A tyrosine on a helix of a putative bacterial phospholipase stood at the centre of this binding site, between a patch of phenylalanines and a rim rich in arginine and lysine.

Target sequence: MTSSAEDPSTTPWGTSDSPLDCPDVAIVFEGGGMRNSYTVGAVQALIDHKVNPGWVGGISAGTTHVVNFLIKNRTRAKASFVDFVEDPRFGGWKTFAKGKGYFNTEFIYTESVMPGEIAEMDFDAFMKSSPEFAIGALRADTGDMTWWRRDDVQTLEQLSAYTRASSTIPFFMPVTHVDGHDYYDGAMGPTGGFAYDAAIEDGYSKFLFILTRPKSFRREPMSQARLIRSYFRKQPAVAEAILQRAEHYNRSKEKIAQWEKEGRAMVFYPDQMPVHNKERNVEKLQKSYEMGVDQVVREWPRWEEFLRG

Starting minibinder: DDDDEAEEIFLARLEKLIENDDDEEPVERLADIVLDFIEDDDDDVDREFYRRIQQIFLIRLFELRDDNDDDDDDD

Folding the sequences together gives this model.
């Protein structure tokens, strides 16, 4: 029983003795729930090669990759999307019937990250990290994005709340109240789930995208506009954001593809996506992780060339 | 409260019923029927029980859309 894929000294991409400094690069992590089991290897490779970007950002599950990259915790990166699903406290449909939502968000984002808990997060390491970052969520009242950046975060409790807000999937989770406002998942915003808007606002024009869908993947509009508008009749901006997500997402995919053609972006597109966003089978998640690792091995020389300039 | 308990049992059973339906269209048809019933119930469209019913349908439909998008490349 080997853990060689998680040991930096034995990883298939190796490690680096010296940093790979790329201060002009923004790394953008796409969300997608448990589909991010496939992209864990990308995070681990970036850590193991000591990649130092100027900026990292994410929405939804992509915020977990932001945090784990900034604290340089390759083990937590894997556990977050593979191993932790075995803990029954991550939720289930019994908790749904009692109004707690499909996922136990209080456990996932607040309780588990505390010192001594299963998903303990090294907040000191986070605060000492150097890249700029952004975490984005959708204001429920206006439909506008809020981007939290380094100056917004002084405590673990704030970071936990912002990642929770960014990951609050409509219908599945209770709305998140933070800093006097209600928030839903940032994937509902104008890009359809990509943090590049914040990176551009912060002065970046060169990107490494870590995506969770194949290059050809496009979203279909939700067919139940009536039900969505009825459910969110008191928060109509949320309903409209949900209904526009497919168009926003597809537009972003075309934009990212154009940036790739221009040499402004390097893009990790999963060859295939073997798991659903709500996948709970640890064996399938482990396989997804291993497939992603294999793909990163094949693509790393292209990434290194891009990052070096 | 007996009504609250009955409602929770109904919600759990509804969720279980539609969980087994892998096709988006039948769930959409059932959701439309239920929404017609809820909207005919006057000013109570925002009643918590009705919102939870709507939520159950939305969750399943959202999952089916995401699951179906993934199935084309499964080898």
């Amino acid at each position: 029983m080997t853990s060689s894929a998680e040991d930096p000294s034995t990883t298939p991409w190796g490690t680096s003795d010296s940093p790979l400094d790329c201060p002009d690069v923004a790394i953008v992590f796409e969300g997608g729930g448990m589909r991010n089991s496939y992209t864990v290897g990308a995070v681990q490779a970036l850590i193991d090669h000591k990649v130092n970007p100027g900026w990292v950002g994410g929405i939804s599950a992509g915020t977990t990759h932001v945090v784990n990259f900034l604290i340089k915790n390759r083990t937590r990166a894997k556990a977050s999307f593979v191993d932790f699903v075995e803990d029954p406290r991550f939720g289930g449909w019994k908790t749904f019937a009692k109004g707690k939502g499909y996922f136990n968000t209080e456990f996932i984002y607040t309780e588990s990250v505390m010192p001594g808990e299963i998903a303990e997060m090294d907040f000191d390491a986070f605060m000492k990290s150097s890249p700029e970052f952004a975490i984005g969520a959708l204001r429920a009242d206006t439909g506008d994005m809020t981007w939290w950046r380094r100056d917004d975060v002084q405590t673990l409790e704030q970071l936990s709340a912002y990642t929770r807000a960014s990951s609050t999937i409509p219908f599945f989770m209770p709305v998140t109240h933070v800093d006097g406002h209600d928030y839903y998942d940032g994937a509902m915003g104008p890009t359809g789930g990509f943090a590049y808007d914040a990176a551009i606002e912060d002065g970046y024009s060169k990107f490494l995208f870590i995506l969770t869908r194949p290059k050809s993947f496009r979203r279909e509009p939700m067919s139940q506009a009536r039900l969505i508008r009825s459910y969110f009749r008191k928060q109509p901006a949320v309903a409209e954001a949900i209904l526009q997500r497919a168009e926003h997402y597809n537009r972003s995919k075309e934009k990212i593809a154009q940036w790739e053609k221009e040499g402004r972006a390097m893009v990790f597109y999963p060859d295939q996506m073997p798991v659903h966003n709500k996948e709970r089978n640890v064996e399938k998640l482990q396989k997804s992780y291993e497939m992603g690792v294999d793909q990163v091995v094949r693509e790393w020389p292209r990434w290194e060339e891009f990052l070096r300039g | 409260d007996d009504d609250d308990e009955a409602e929770e049992i109904f919600l759990a059973r509804l969720e279980k019923l539609i969980e087994n339906d892998d096709d988006e269209e039948p769930v959409e048809r059932l959701a439309d029927i239920v929404l017609d019933f809820i909207e005919d119930d006057d000013d109570d469209v925002d009643r918590e029980f009705y919102r939870r019913i709507q939520q159950i349908f939305l969750i399943r439909l959202f999952e089916l859309r995401d699951d179906n998008d993934d199935d084309d490349d499964d080898d």

The binder's third helix laid Leu58, Ile59 and Phe62 across a surface formed by that tyrosine, Tyr231, and the target's Phe96, Phe171 and Phe172, while acidic binder residues met the rim. All structures and binding changes here were computed, and none was checked by experiment. Each variant was made from the best design so far, called the parent.

## Variant 1: E39T, E63V

Together, E39T and E63V were predicted to be severely damaging and were dropped. Binder Glu39 had formed a salt bridge with target Arg226, and Glu63 had rested against target Phe172 and Lys278. The variant could not be placed reliably. Shorter, uncharged side chains may have suited these basic neighbours poorly.

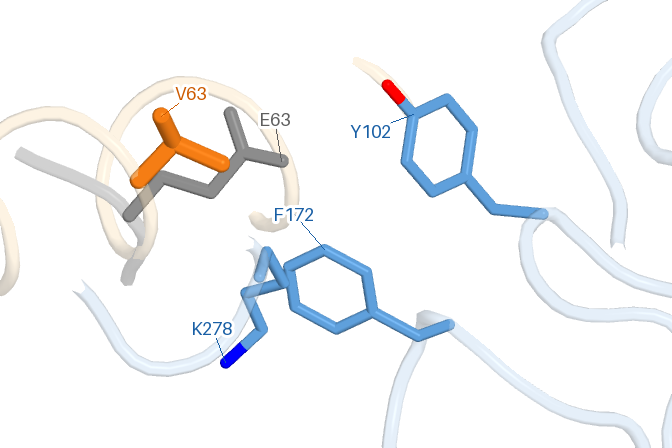
E63V near target Tyr102, Phe172 and Lys278, with the old side chain gray, the new one orange and target residues blue. Dashes in these pictures mark polar contacts in a single prediction; the text counts only contacts that most of the models share.

## Variant 2: E19Q, Q54K

E19Q with Q54K gave a better predicted binder, which became the parent. Binder position 19 made no lasting contact either way. Lys54 kept the glutamine's contact with target Leu227 and hydrogen bond to Ser230, and also reached Tyr231. Lysine's methylene chain can lie along an aromatic ring, a plausible source of the gain, although neither mutation was tried alone.

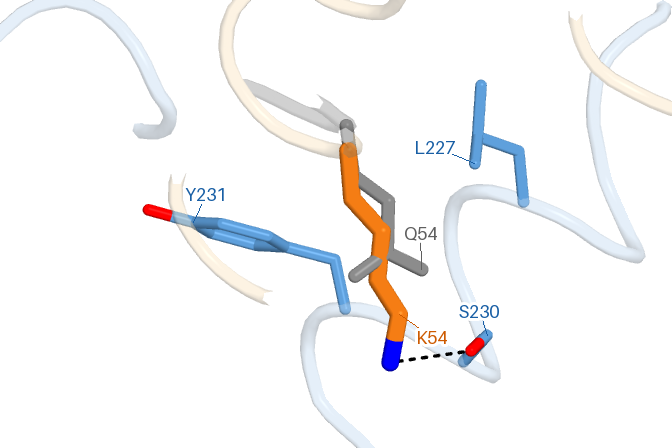
Q54K beside target Leu227, Ser230 and Tyr231.

## Variant 3: D32T, D69E

D32T and D69E were predicted to be tolerated without benefit, so the parent stayed. Binder Thr32 gave up a salt bridge and only grazed target Arg226. The longer Glu69 turned a marginal contact into salt bridges with target Arg213 and Arg219 and packing against Phe217. Loss and gain may have cancelled.

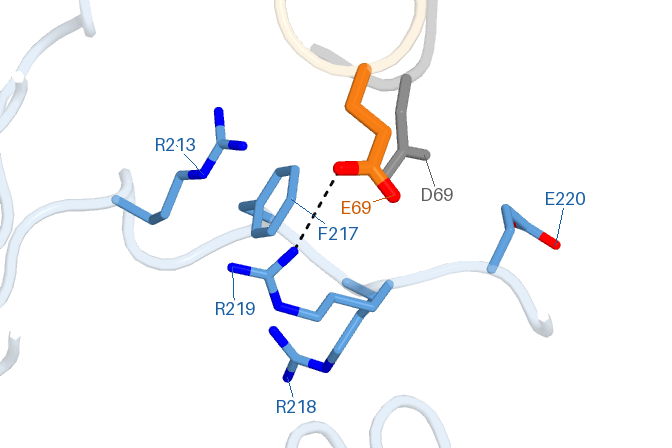
D69E among target Arg213, Phe217 and Arg219.

## Variant 4: R51A, K54E

The calculation disfavored R51A with K54E, and neither was kept. Binder Ala51 still touched target Tyr231 but lost the arginine's hydrogen bond to its backbone. Glu54 preserved the lysine's contacts with the opposite charge. Salt bridges to target Arg233 and Arg213 also disappeared elsewhere, so the cost may have been spread across the interface.

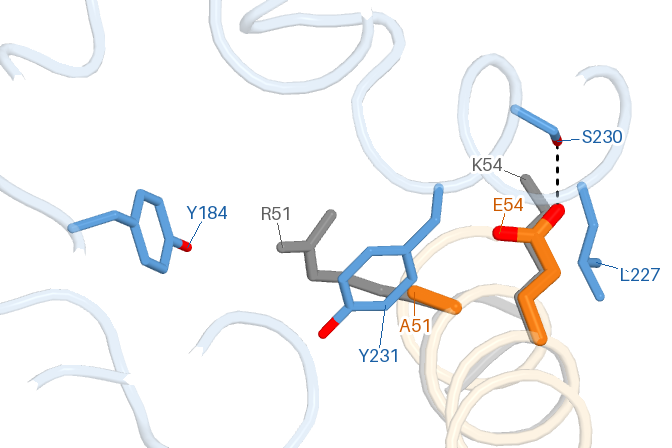
R51A and K54E near target Leu227, Ser230 and Tyr231.

## Variant 5: D36E, Q55Y

With D36E and Q55Y, the design was far less likely to bind, by the model, and was discarded. Binder Asp36 had paired with target Arg226. Gln55 had nestled among target Phe96, Phe171 and Tyr231, hydrogen bonding to the Phe171 backbone. No dependable complex emerged, but a bulky tyrosine might have crowded that niche and broken the bond.

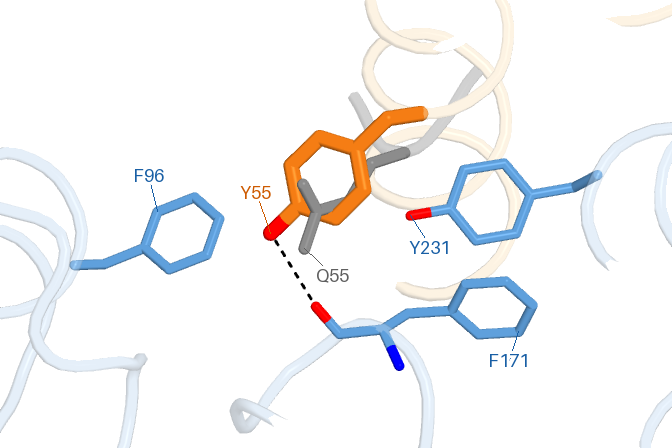
Q55Y among target Phe96, Phe171 and Tyr231.

## Variant 6: D69S, D74V

D69S and D74V left predicted binding about the same and were not adopted. Binder Ser69 lay against target Phe217, which the aspartate had only brushed, while position 74 stayed out of steady contact. Apparently neither acid had contributed much.

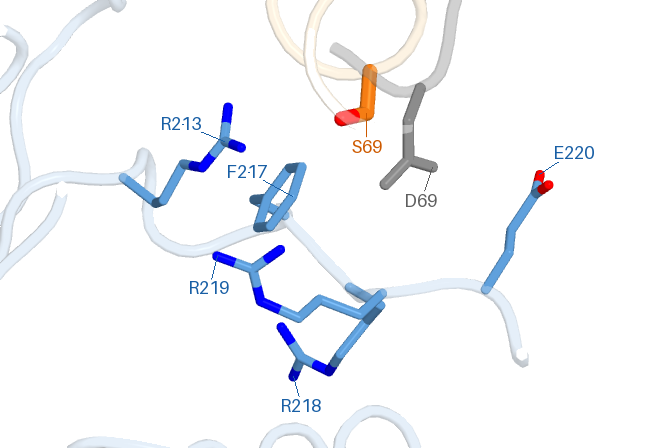
D69S near target Phe217 and Arg219.

## Variant 7: L58E, D70S

L58E plus D70S made a much poorer predicted binder, leaving the parent in place. Binder Leu58 had sat among target Phe171, Leu227, Ile228 and Tyr231, and Asp70 had paired with target Arg213. The model found no convincing bound arrangement. Burying a carboxylate among hydrophobic groups is costly, making L58E the likelier cause, though removing the salt bridge may have added to it.

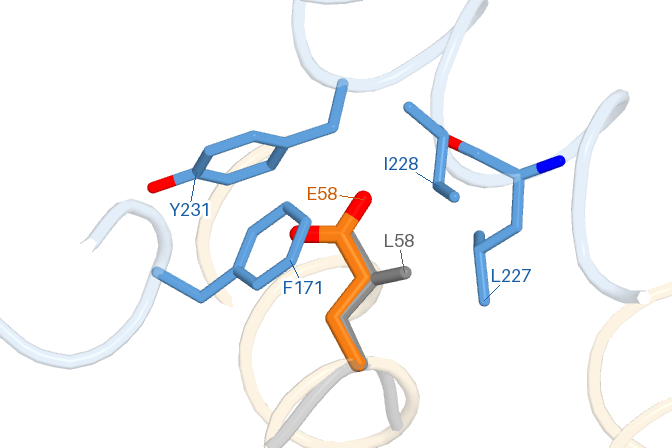
L58E, overlaid on the parent's pose, with target Phe171, Leu227, Ile228 and Tyr231.

## Variant 8: E28K, D46K, E63K

The mutations E28K, D46K and E63K were strongly disfavored by the calculation and were set aside. In the parent, Glu28 hydrogen bonded to target Ser223 and Gln224, Asp46 paired with target Arg233 and Lys234, and Glu63 touched target Phe172. The variant's placement was too uncertain to read contacts from, but three new lysines facing a basic rim probably brought repulsion.

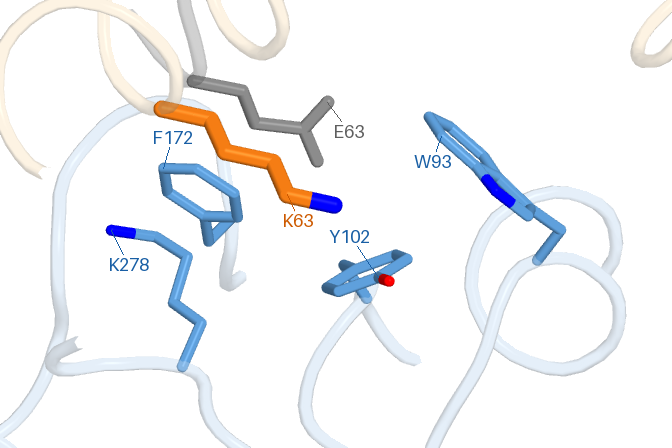
E63K near target Trp93, Tyr102, Phe172 and Lys278.

## Variant 9: R65H, D69E

R65H with D69E was predicted to be advantageous, and both were carried forward. Binder Arg65 had hydrogen bonded to the backbone of target Pro221; His65 bonded to that of Glu220 instead and leaned on Met222. Binder Glu69 engaged target Phe217, Arg219 and the Glu220 backbone. Together they seemed to grip this loop more closely. Since D69E had brought no net gain alongside D32T, its own share remained unclear.

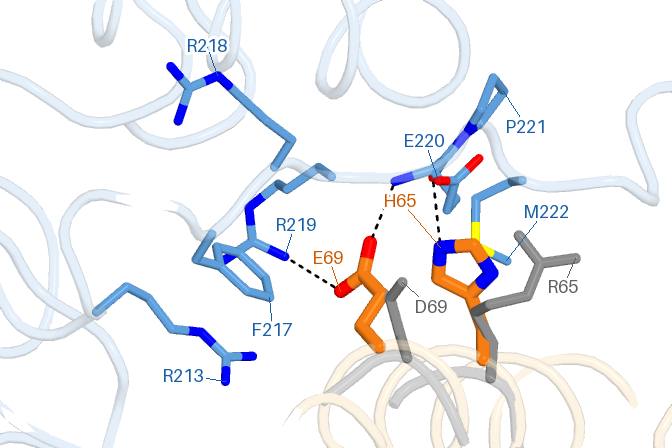
R65H and D69E along target Phe217, Arg219, Glu220, Pro221 and Met222.

## Variant 10: E28S, D36Q

The model was indifferent to E28S with D36Q, and the parent was retained. Binder position 28 shifted its hydrogen bond from target Ser223 to Gln224, while Gln36 held target Arg226 by a hydrogen bond in place of a salt bridge. Binder Asp32 also lost its bridge to that arginine, but Asp66 gained bridges to target Arg35 and Arg213, perhaps compensating.

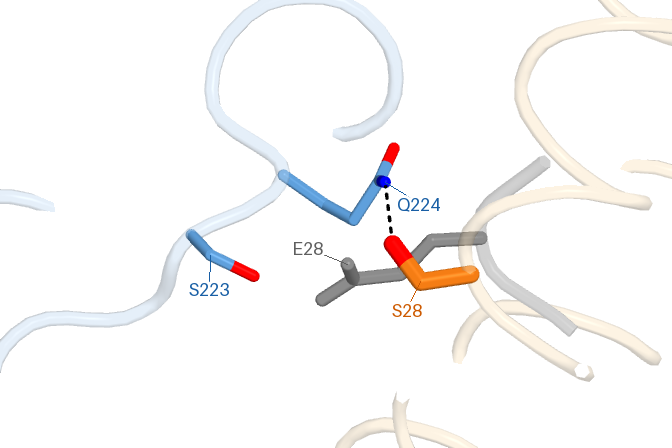
E28S beside target Ser223 and Gln224.

## Variant 11: F62Y, D66S

F62Y and D66S were predicted to be tolerated, with no gain to carry forward. Binder Tyr62 kept the ring's contacts with target Phe172 and Met222 but lost Phe171, and Ser66 gave up a hydrogen bond to target Asn277. Both lost contacts appeared dispensable in this setting.

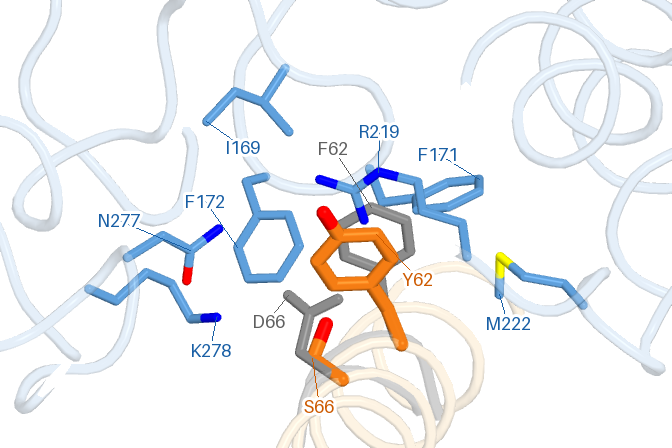
F62Y and D66S near target Phe171, Phe172, Met222 and Asn277.

## Variant 12: A12K, Q55D, I59V

Combining A12K, Q55D and I59V produced a poorer predicted binder, which was not kept. Binder position 12 had no stable contact before or after, and Val59 still touched target Phe171 and Phe172. Binder Asp55 hydrogen bonded to target Tyr231 but no longer reached Phe96 or Phe171, backbone included. That retreat offered the simplest explanation, though the other mutations could have contributed.

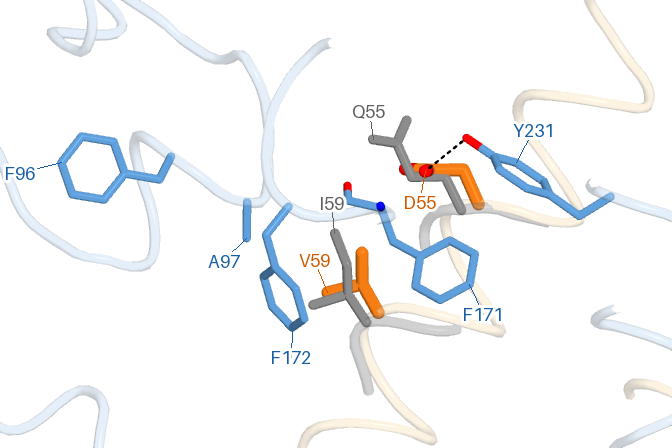
Q55D and I59V among target Phe96, Phe171, Phe172 and Tyr231.

## Variant 13: E15H, E24Y, E28S

The calculation favored E15H, E24Y and E28S, and this variant became the parent. Binder His15 kept contact with target Trp93 and added packing and a hydrogen bond to Tyr102, as suits a polar ring. Binder Tyr24 retained a hydrogen bond to target Ser223, while Ser28 bonded to target Gln224. E28S had earlier been part of a neutral pair, so His15 was a plausible but unproven source of the gain.

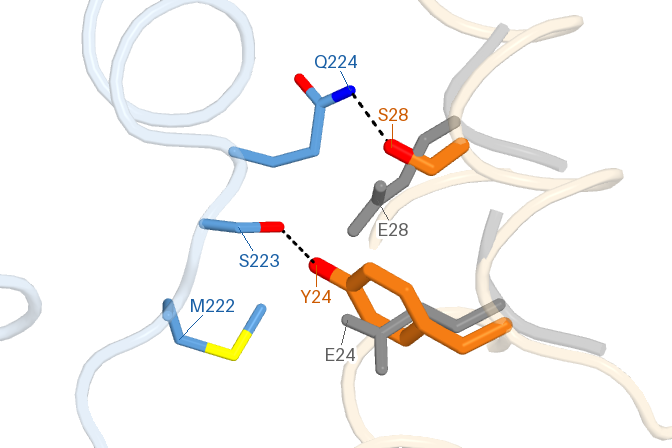
E24Y and E28S beside target Met222, Ser223 and Gln224.

## Variant 14: R47P, D66E

R47P with D66E was about as likely to bind as the parent, by the model, and did not replace it. Binder position 47 made no persistent contact in either form. Glu66 kept its links to target Arg219 and Asn277 and added a salt bridge to Arg245, possibly offset by binder Asp46 losing its bridge to target Arg233.

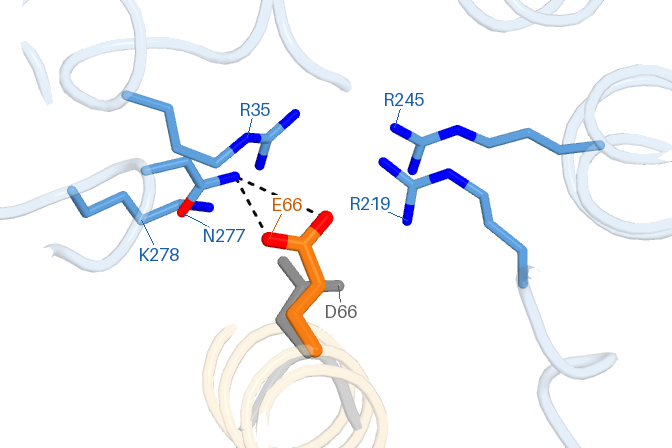
D66E near target Arg219, Arg245 and Asn277.

## What the predictions favored

Variant 13 was the best overall and a far better predicted binder than the start, carrying E15H, E19Q, E24Y, E28S, Q54K, R65H and D69E.

Final sequence: DDDDEAEEIFLARLHKLIQNDDDYEPVSRLADIVLDFIEDDDDDVDREFYRRIKQIFLIRLFELHDDNEDDDDDD

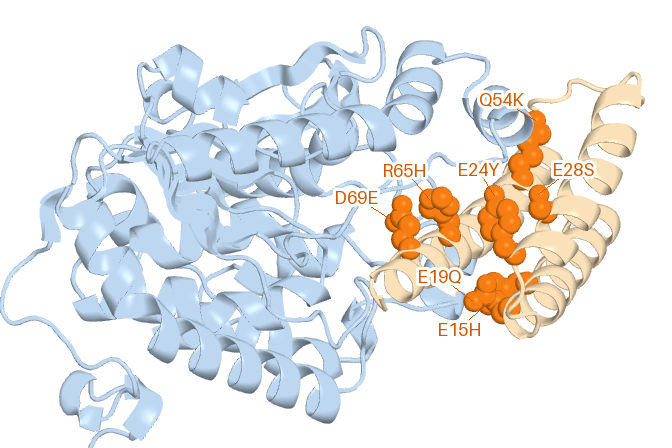
The final complex, with the target pale blue, the binder pale orange and mutated side chains as orange spheres.

The predictions favored keeping the binder's central contacts: hydrophobic Leu58 and Ile59, an aromatic ring at 62, and Gln55, long enough to reach the backbone of target Phe171. Around them, the preferred designs held acids at binder positions 39, 46, 63 and 70, facing the basic rim, while 36 and 66 accepted neutral polar residues.

Predicted gains came with added packing and hydrogen bonds around this core: binder Lys54 against target Tyr231, binder His65 and Glu69 along the target's Glu220 loop, and binder His15 beside target Trp93 and Tyr102. Mutations always came in groups, so individual roles remained inferences. With that caution, the calculations argued against a charge at binder position 58, a bulky ring or short acid at 55, and replacing the rim-facing acids with lysines.